# Changing a nanobody against GrpE, one candidate at a time

The target was the bacterial nucleotide exchange factor GrpE: MSGEQINTIDQLEQSLMGIAVESWRFSRLFARVVNKLDAGEAGRYVNQLRYFQKKVEESLNASGLKLVNVEGQPFDPGMAASALNIGDFGPDDQLLVDQMVEPIIMGPEGLRKQGTVMLRKVHA

The starting nanobody, numbered sequentially along its chain, was: DVQLVESGGGLVQPGGSLRLSCAASGFTIRRFTNGWFRQAPGKEREFIGAISALSDYTYYAVSEKGRFTISRDNSKNTLYLQMNSLRPEDTAVYYCAARHAVGGKSRRPEDYDYWGQGTLVTVSS

A model of the two together, with the target as the first chain:
């Protein structure tokens, strides 16, 4: 592979990851709006959201990229996610991932994008 | 082929310093969480510390505060462990390791996918 081909592949991957992040952000916004609807009306939009997410996932998988969601997991500093509010907690607090602000993206050769999370304290 | 090769072990006097290297081949080290572990005779492998994938965030076992420093040189695909103020109880085989997993725990040996063969560090008068 020439240097120009390598740069083009990297640029395309960066663009694809950018689209993935924005698609993920929109999906979360859409889910919040749907959650305010009556149950009967919400059903249609939940199905549309599921289909959109499936198509995004299929496109990413075709390029070897995978979105990883760690919401609800106990927080570990070795997770591929940085915590925006880590300073709010003490060293003895048991923490879990309360929400993912930005998704984690895995590629065929390991981690491509670290996620961003908000933490909350768990009661032992 | 994925390989991790530790080097830099040897005999050192108490109070001395040593820098271990871990050369990676077959994968890009910065795309993995990289850890250092050690195993003293008759003991279980013990977590020393790690450096997270992509970022330079380092974290350490509580017991190793302030004496050991982990760094990574991405241009050389190499992980380092700087050990200072060495004591006889630091005598062990030191291992570098790398993990794919992006969730879960990262402080246990079973959380890591790739391992080096180890390098012996002996701290003795």

Every structure and every shift in binding described here was predicted, and none was measured.

## H to A at position 100, S to T at position 106

We began in the binder's CDR3, where H100 grazed the target's M106 and S106 hydrogen-bonded to the target's D76. With alanine and threonine in their places, the candidate scored below the starting design, which remained the running best. It had no reliable pose. Threonine's extra methyl group may have disturbed the bonding to D76, but either change could have been responsible.

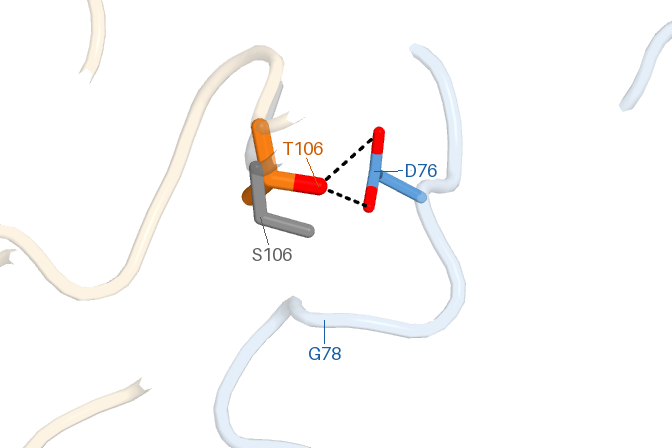
S to T at position 106 beside D76 and G78, with the old side chain gray, the new one orange and target residues blue. The close-ups each come from a single predicted structure, whose polar contacts are dashed; the text follows the consensus of the predictions, so the two can differ.

## R to T at position 31, A to I at position 53

In CDR1, R31 lay against the target's E109, G110 and R112 and shared a backbone hydrogen bond with L111. In CDR2, A53 rested on that same leucine. With threonine and isoleucine, predicted binding was greatly reduced, and the binder could not be placed with confidence. Both new side chains branch close to the backbone, which perhaps crowded this target loop.

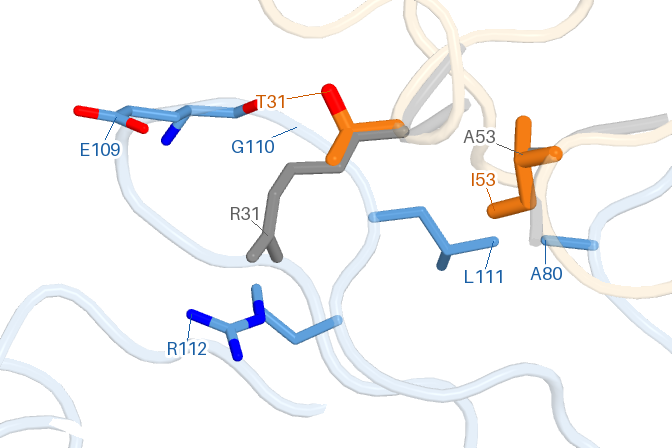
R to T at position 31 and A to I at position 53, overlaid on the earlier pose, near target A80 and E109 to R112.

## L to Y at position 54, R to Y at position 107

L54 in CDR2 nestled against the target's L111, R112 and K113, while R107 in CDR3 only brushed D76 and P77. The candidate with both tyrosines was a much poorer predicted binder, with no dependable pose. A rigid ring may not have fitted the leucine's space, though the pairing left the cause open.

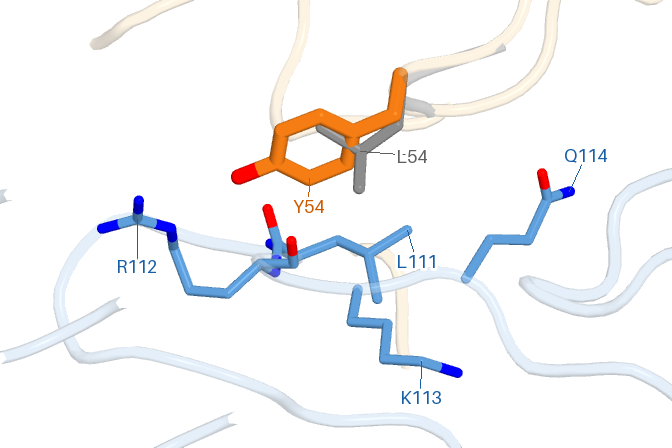
L to Y at position 54, overlaid on the earlier pose, with target L111 to Q114.

## A to V at position 53

Here the only change was to the binder's A53, the alanine resting on the target's L111. Valine scored far below the running best and gave no trustworthy pose. It adds just two methyl groups, so this result, like the earlier one involving isoleucine, suggested that there was little room to spare.

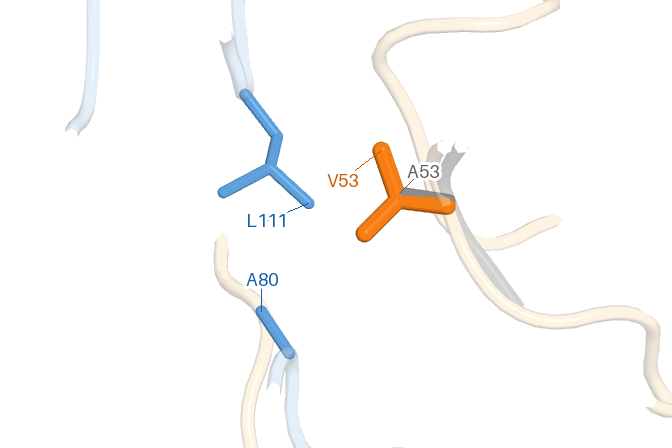
A to V at position 53, overlaid on the earlier pose, beside target A80 and L111.

## R to K at position 31, Y to F at position 59

The binder's R31 ran along the target from E109 to R112. Y59 in CDR2 lay on the target's P77 and G78 and hydrogen-bonded to the G78 backbone. With lysine and phenylalanine, the candidate was predicted to bind more weakly, and its placement was uncertain. Keeping the charge and the ring was apparently not enough, but we could not tell which change mattered.

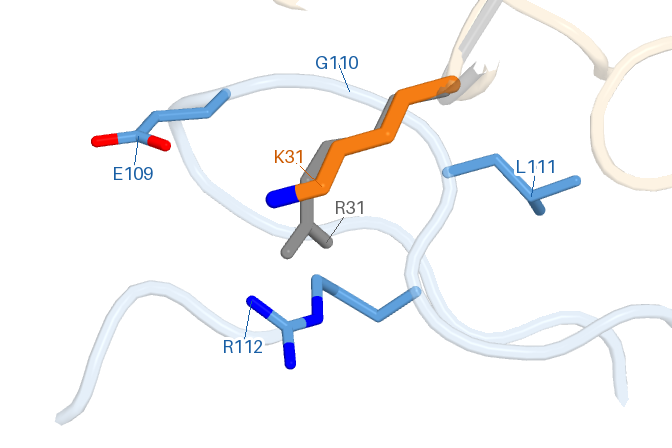
R to K at position 31, with target E109 to R112.

## F to Q at position 32, L to V at position 54

F32 in CDR1 covered the target's E109 and G110, and the binder's L54 met the next stretch, L111 to K113. Glutamine and valine made this a poorer predicted binder. No clear pose emerged. Both changes removed nonpolar surface, so a looser fit along that loop was a plausible reason.

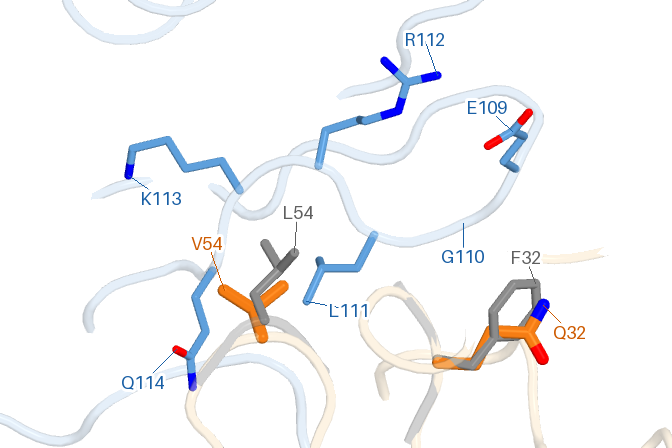
L to V at position 54 and F to Q at position 32, along target E109 to Q114.

## F to I at position 32, V to T at position 102

The binder's F32, over the target's E109 and G110, was now changed along with V102. That CDR3 valine sat in a hydrophobic patch formed by the target's V68, A80, I104 and M106. The candidate was expected to be a far weaker binder, and its contacts could not be established. Threonine resembles valine in shape but would bring a hydroxyl into greasy surroundings. Losing the ring at position 32 may also have cost something.

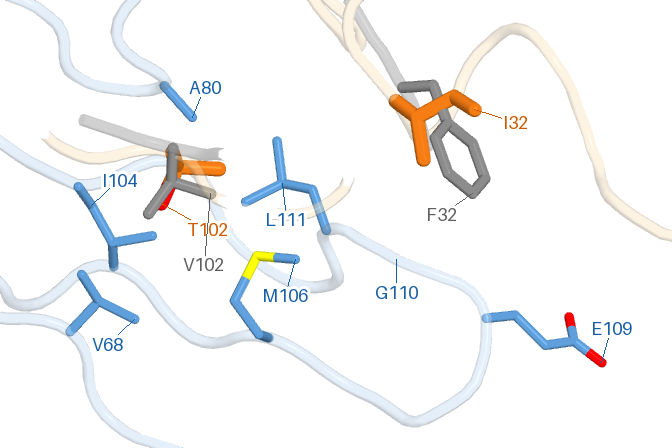
V to T at position 102 and F to I at position 32, with target V68, A80, I104, M106, E109 and G110.

## L to A at position 54

This candidate changed only the binder's L54, the residue against the target's L111, R112 and K113. Predicted binding was sharply reduced, with no reliable pose to inspect. Alanine was probably too short to reach those neighbors. Together with the tyrosine and valine candidates, this pointed to a preference for leucine's size and shape.

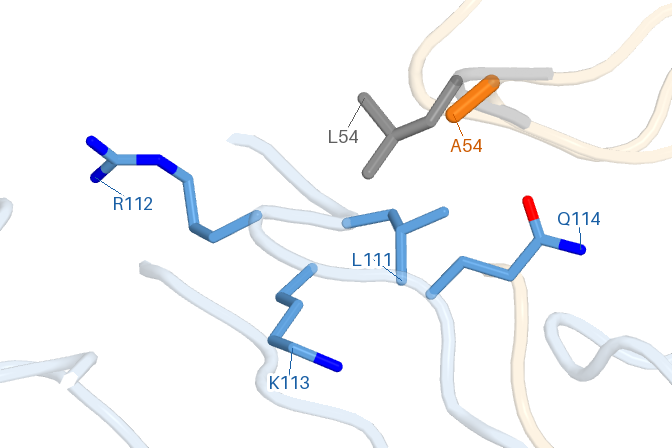
L to A at position 54, facing target L111 to Q114.

## Y to F at position 57

Y57 in CDR2 made only glancing contact with the target's P77. When it became phenylalanine, predicted binding was essentially unchanged, and the change was not kept. The new ring settled against P77, while the binder's R31 lost its packing against the target's E109. The hydroxyl seemed to contribute little.

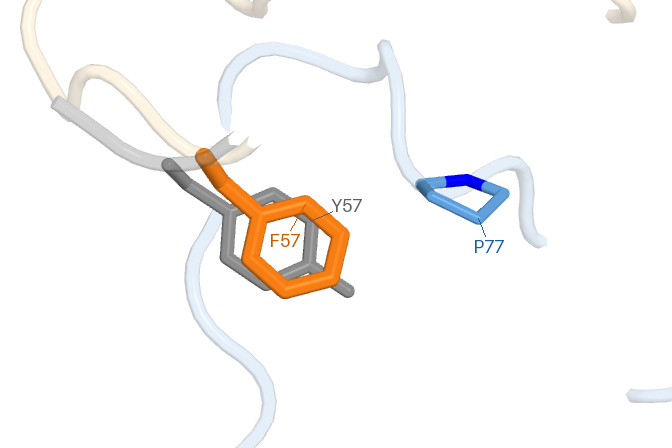
Y to F at position 57, next to target P77.

## F to Y at position 32, Y to F at position 57

Here the binder's F32, on the target's E109 and G110, gained a hydroxyl, and Y57, at the edge of the target's P77, lost one. The candidate scored about level with the running best, which was still the starting design. F57 again leaned on P77, but Y32 only skimmed its neighbors, and the binder's Y59 lost its hydrogen bond to the target's G78. Small gains and losses may have canceled.

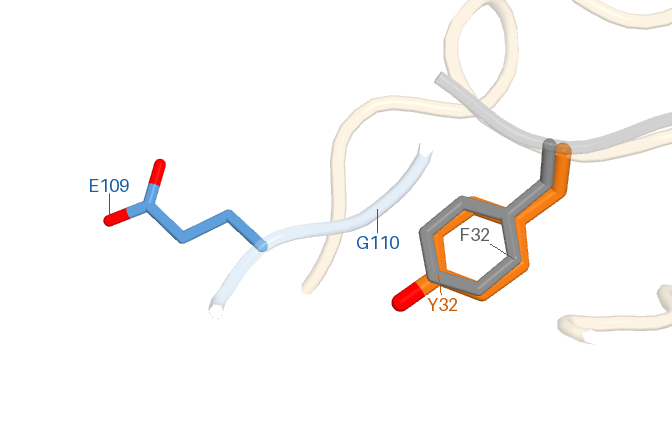
F to Y at position 32, over target E109 and G110.

## Y to W at position 59

The binder's Y59, which covered the target's P77 and G78 and bonded to the G78 backbone, became tryptophan. This candidate scored below the running best and could not be confidently positioned. Proline and glycine offer a shallow surface for a ring to lie on, and the larger indole may have fitted it awkwardly.

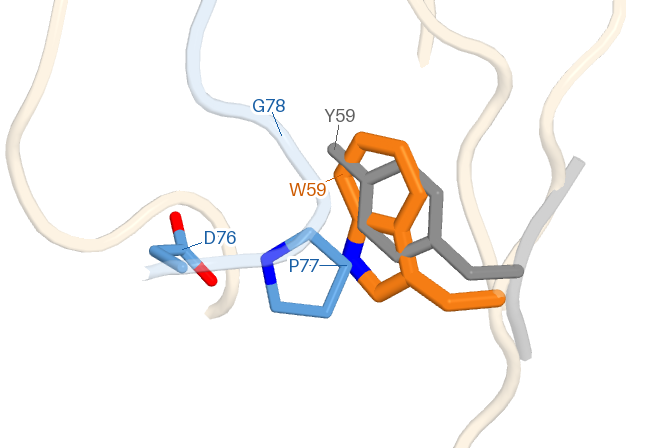
Y to W at position 59, with target D76, P77 and G78.

## Y to T at position 59, R to Y at position 99

Both of these binder residues faced the target's G78: Y59 lay on it and on P77, while R99 in CDR3 just reached it. With threonine and tyrosine, the candidate was predicted to bind far more weakly. Its pose was unresolved. Threonine probably could not cover the loop as a ring did, though replacing the arginine may have mattered as much.

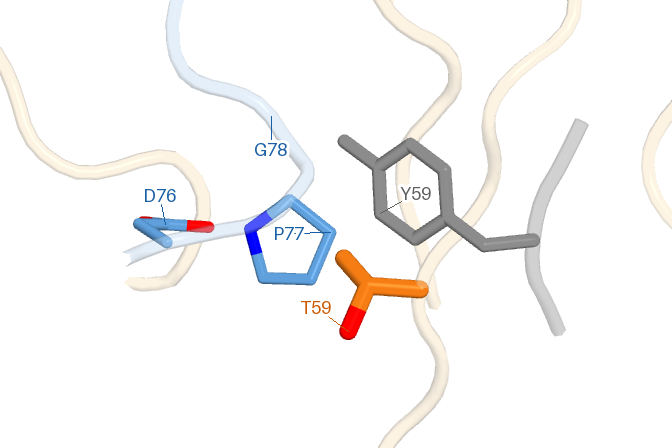
Y to T at position 59, near target D76 to G78.

## G to F at position 103

G103 in CDR3, having no side chain, made only faint contact with the target's V70, Q73 and M79. With phenylalanine there, predicted binding was improved, and this candidate became the running best. The ring packed against the target's V68, V70 and Q73. Elsewhere, the binder's G104 lost its backbone hydrogen bond to Q73, and its V102 and R31 eased away from A80 and E109, respectively. Covering more nonpolar surface beside V102 likely outweighed those losses.

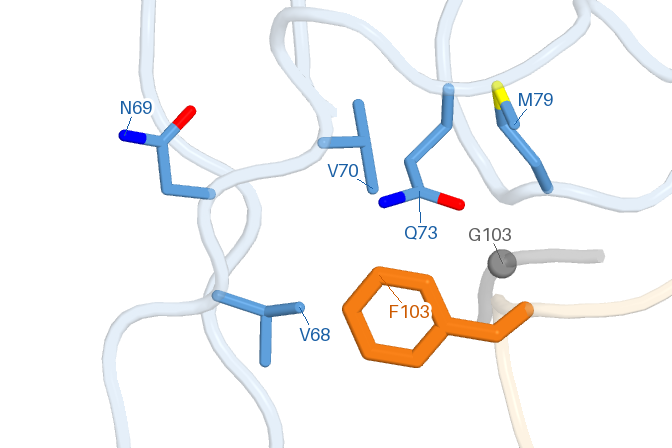
G to F at position 103, among target V68, V70, Q73 and M79.

## R to I at position 31

With F103 carried forward, the binder's R31 still lay on the target's G110 and R112 and kept its backbone bond to L111. Its positive charge was also close to that of R112. Uncharged isoleucine scored far below the running best and yielded no convincing pose. Any relief from repulsion was apparently outweighed. As threonine and lysine had also appeared in poorer candidates, arginine's particular reach and shape may have been what counted.

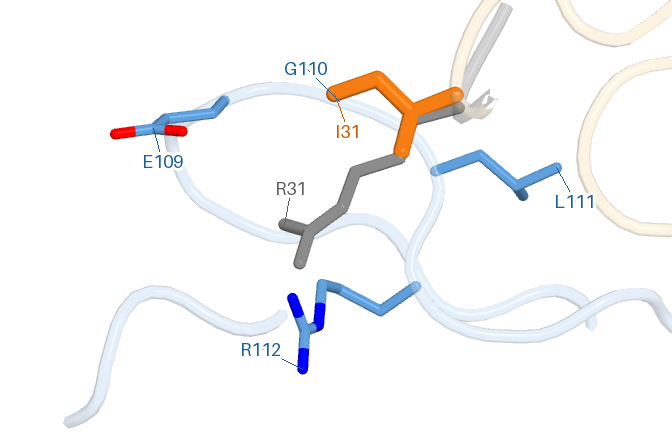
R to I at position 31, alongside target E109 to R112.

## R to L at position 99, H to N at position 100

In the running best, the binder's R99 hydrogen-bonded to the target's G78 backbone, and H100 pressed on the target's M106. Leucine and asparagine gave a much poorer predicted binder. L99 had no lasting contact, and N100 only brushed M106 and the loop beyond it.

The binder's T33 and S52 lost hydrogen bonds to the target's G78 and P77, and Y59 came off P77. New contacts, from the binder's Y57 to G78 and from V102 to A80, evidently did not compensate. The likely cost was a disturbed fit around P77 and G78, though neither change was isolated.

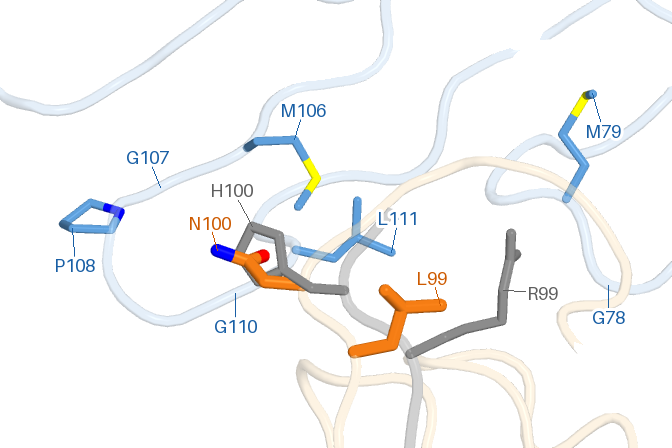
H to N at position 100 and R to L at position 99, with target G78, M79, M106 to P108, G110 and L111.

## F to T at position 32

The binder's F32, still lying over the target's E109 and G110, was changed alone to threonine. The candidate was expected to be a weaker binder. T32 made no consistent contact, and the binder's H100 no longer packed against the target's M106. A flat ring can lie close along glycine's exposed backbone, which may explain why, of the replacements here, only tyrosine had been tolerated.

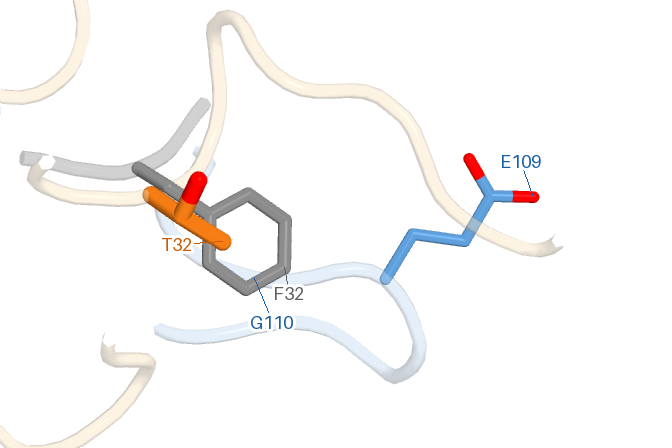
F to T at position 32, beside target E109 and G110.

## S to G at position 52, Y to F at position 59

In CDR2, S52 hydrogen-bonded to the backbone of the target's P77, while Y59 rested on P77 and bonded to the G78 backbone. With glycine and phenylalanine, the candidate was predicted to bind more tightly, and both changes joined F103 in the running best.

G52 had no stable contact, and F59 covered P77 and G78. The binder's A101 gained packing and a backbone hydrogen bond with the target's A80, and L54 regained contact with the target's R112. Removing the hydroxyls perhaps let the surfaces settle together differently. F59 had earlier appeared in a poorer candidate with K31, so the credit belonged only to the pair.

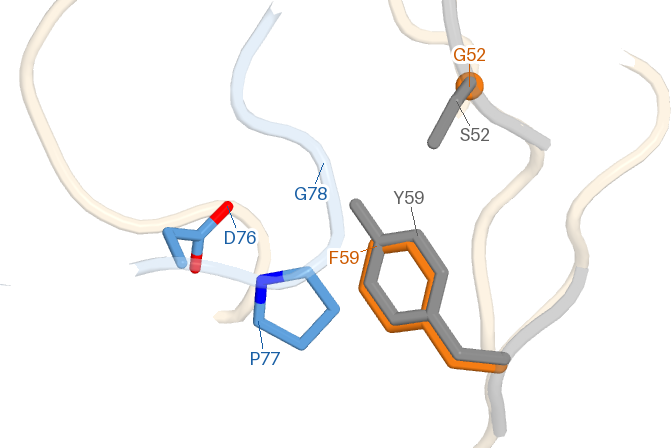
Y to F at position 59 and S to G at position 52, facing target D76 to G78.

## H to I at position 100

In the new running best, the binder's H100 touched the target's M106 only lightly. The isoleucine candidate scored above it and was kept. Yet I100 touched M106 just as lightly, so direct contact did not explain the gain.

Nearby, the binder's R99 formed a hydrogen bond to the target's G78 backbone as T33 lost its own. V102 likewise took over from A101 in packing and backbone bonding with the target's A80. Isoleucine may have acted by shifting how CDR3 sat.

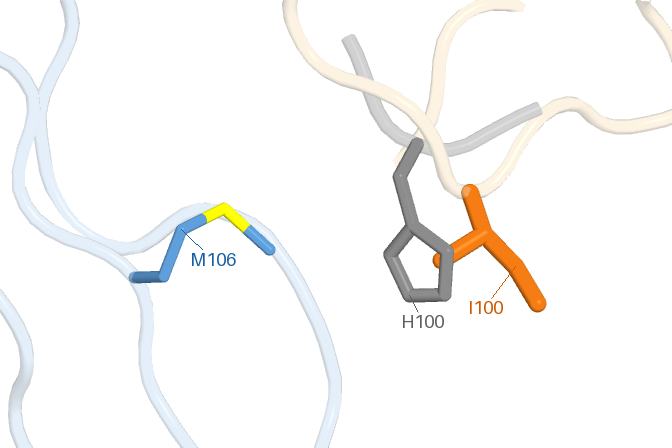
H to I at position 100, near target M106.

## The overall best and what the predictions favored

The overall best carried S to G at position 52, Y to F at position 59, H to I at position 100 and G to F at position 103. It was a far better predicted binder than the starting design, although its interface was modelled with only moderate confidence.

Its sequence was: DVQLVESGGGLVQPGGSLRLSCAASGFTIRRFTNGWFRQAPGKEREFIGAIGALSDYTFYAVSEKGRFTISRDNSKNTLYLQMNSLRPEDTAVYYCAARIAVFGKSRRPEDYDYWGQGTLVTVSS

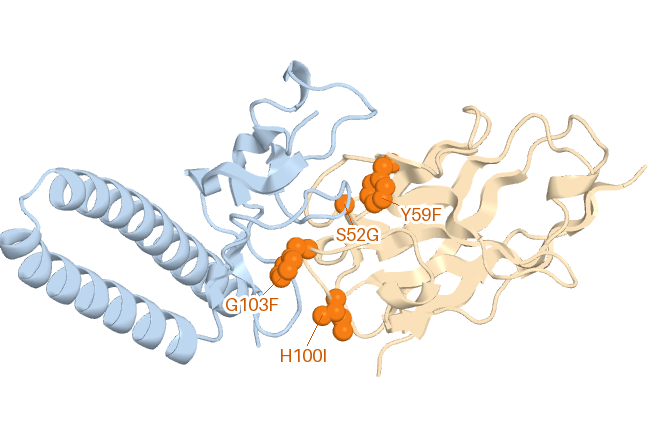
The whole final complex, with the target pale blue, the binder pale orange and side chains that differ from the start as orange spheres.

So what did GrpE want from a binder? Over the target's V68, V70, M79, A80, I104 and M106, the predictions favored nonpolar side chains: valine at binder position 102 and phenylalanine at 103, with isoleucine at 100 apparently helping indirectly. Along the target's E109 to K113, they favored arginine at binder position 31, an aromatic ring at 32, a small alanine at 53 and leucine at 54. Around the target's D76 to G78, they favored phenylalanine at binder position 59 paired with glycine at 52, while R99 and S106 supplied hydrogen bonds whose worth was never tested separately. Position 57 accepted tyrosine or phenylalanine.

The clearest things to avoid, each tested alone, were isoleucine at 31, threonine at 32, valine at 53, alanine at 54 and tryptophan at 59. Paired changes also cautioned, less firmly, against a polar residue at 102, losing the ring at 59 and replacing the arginine at 99.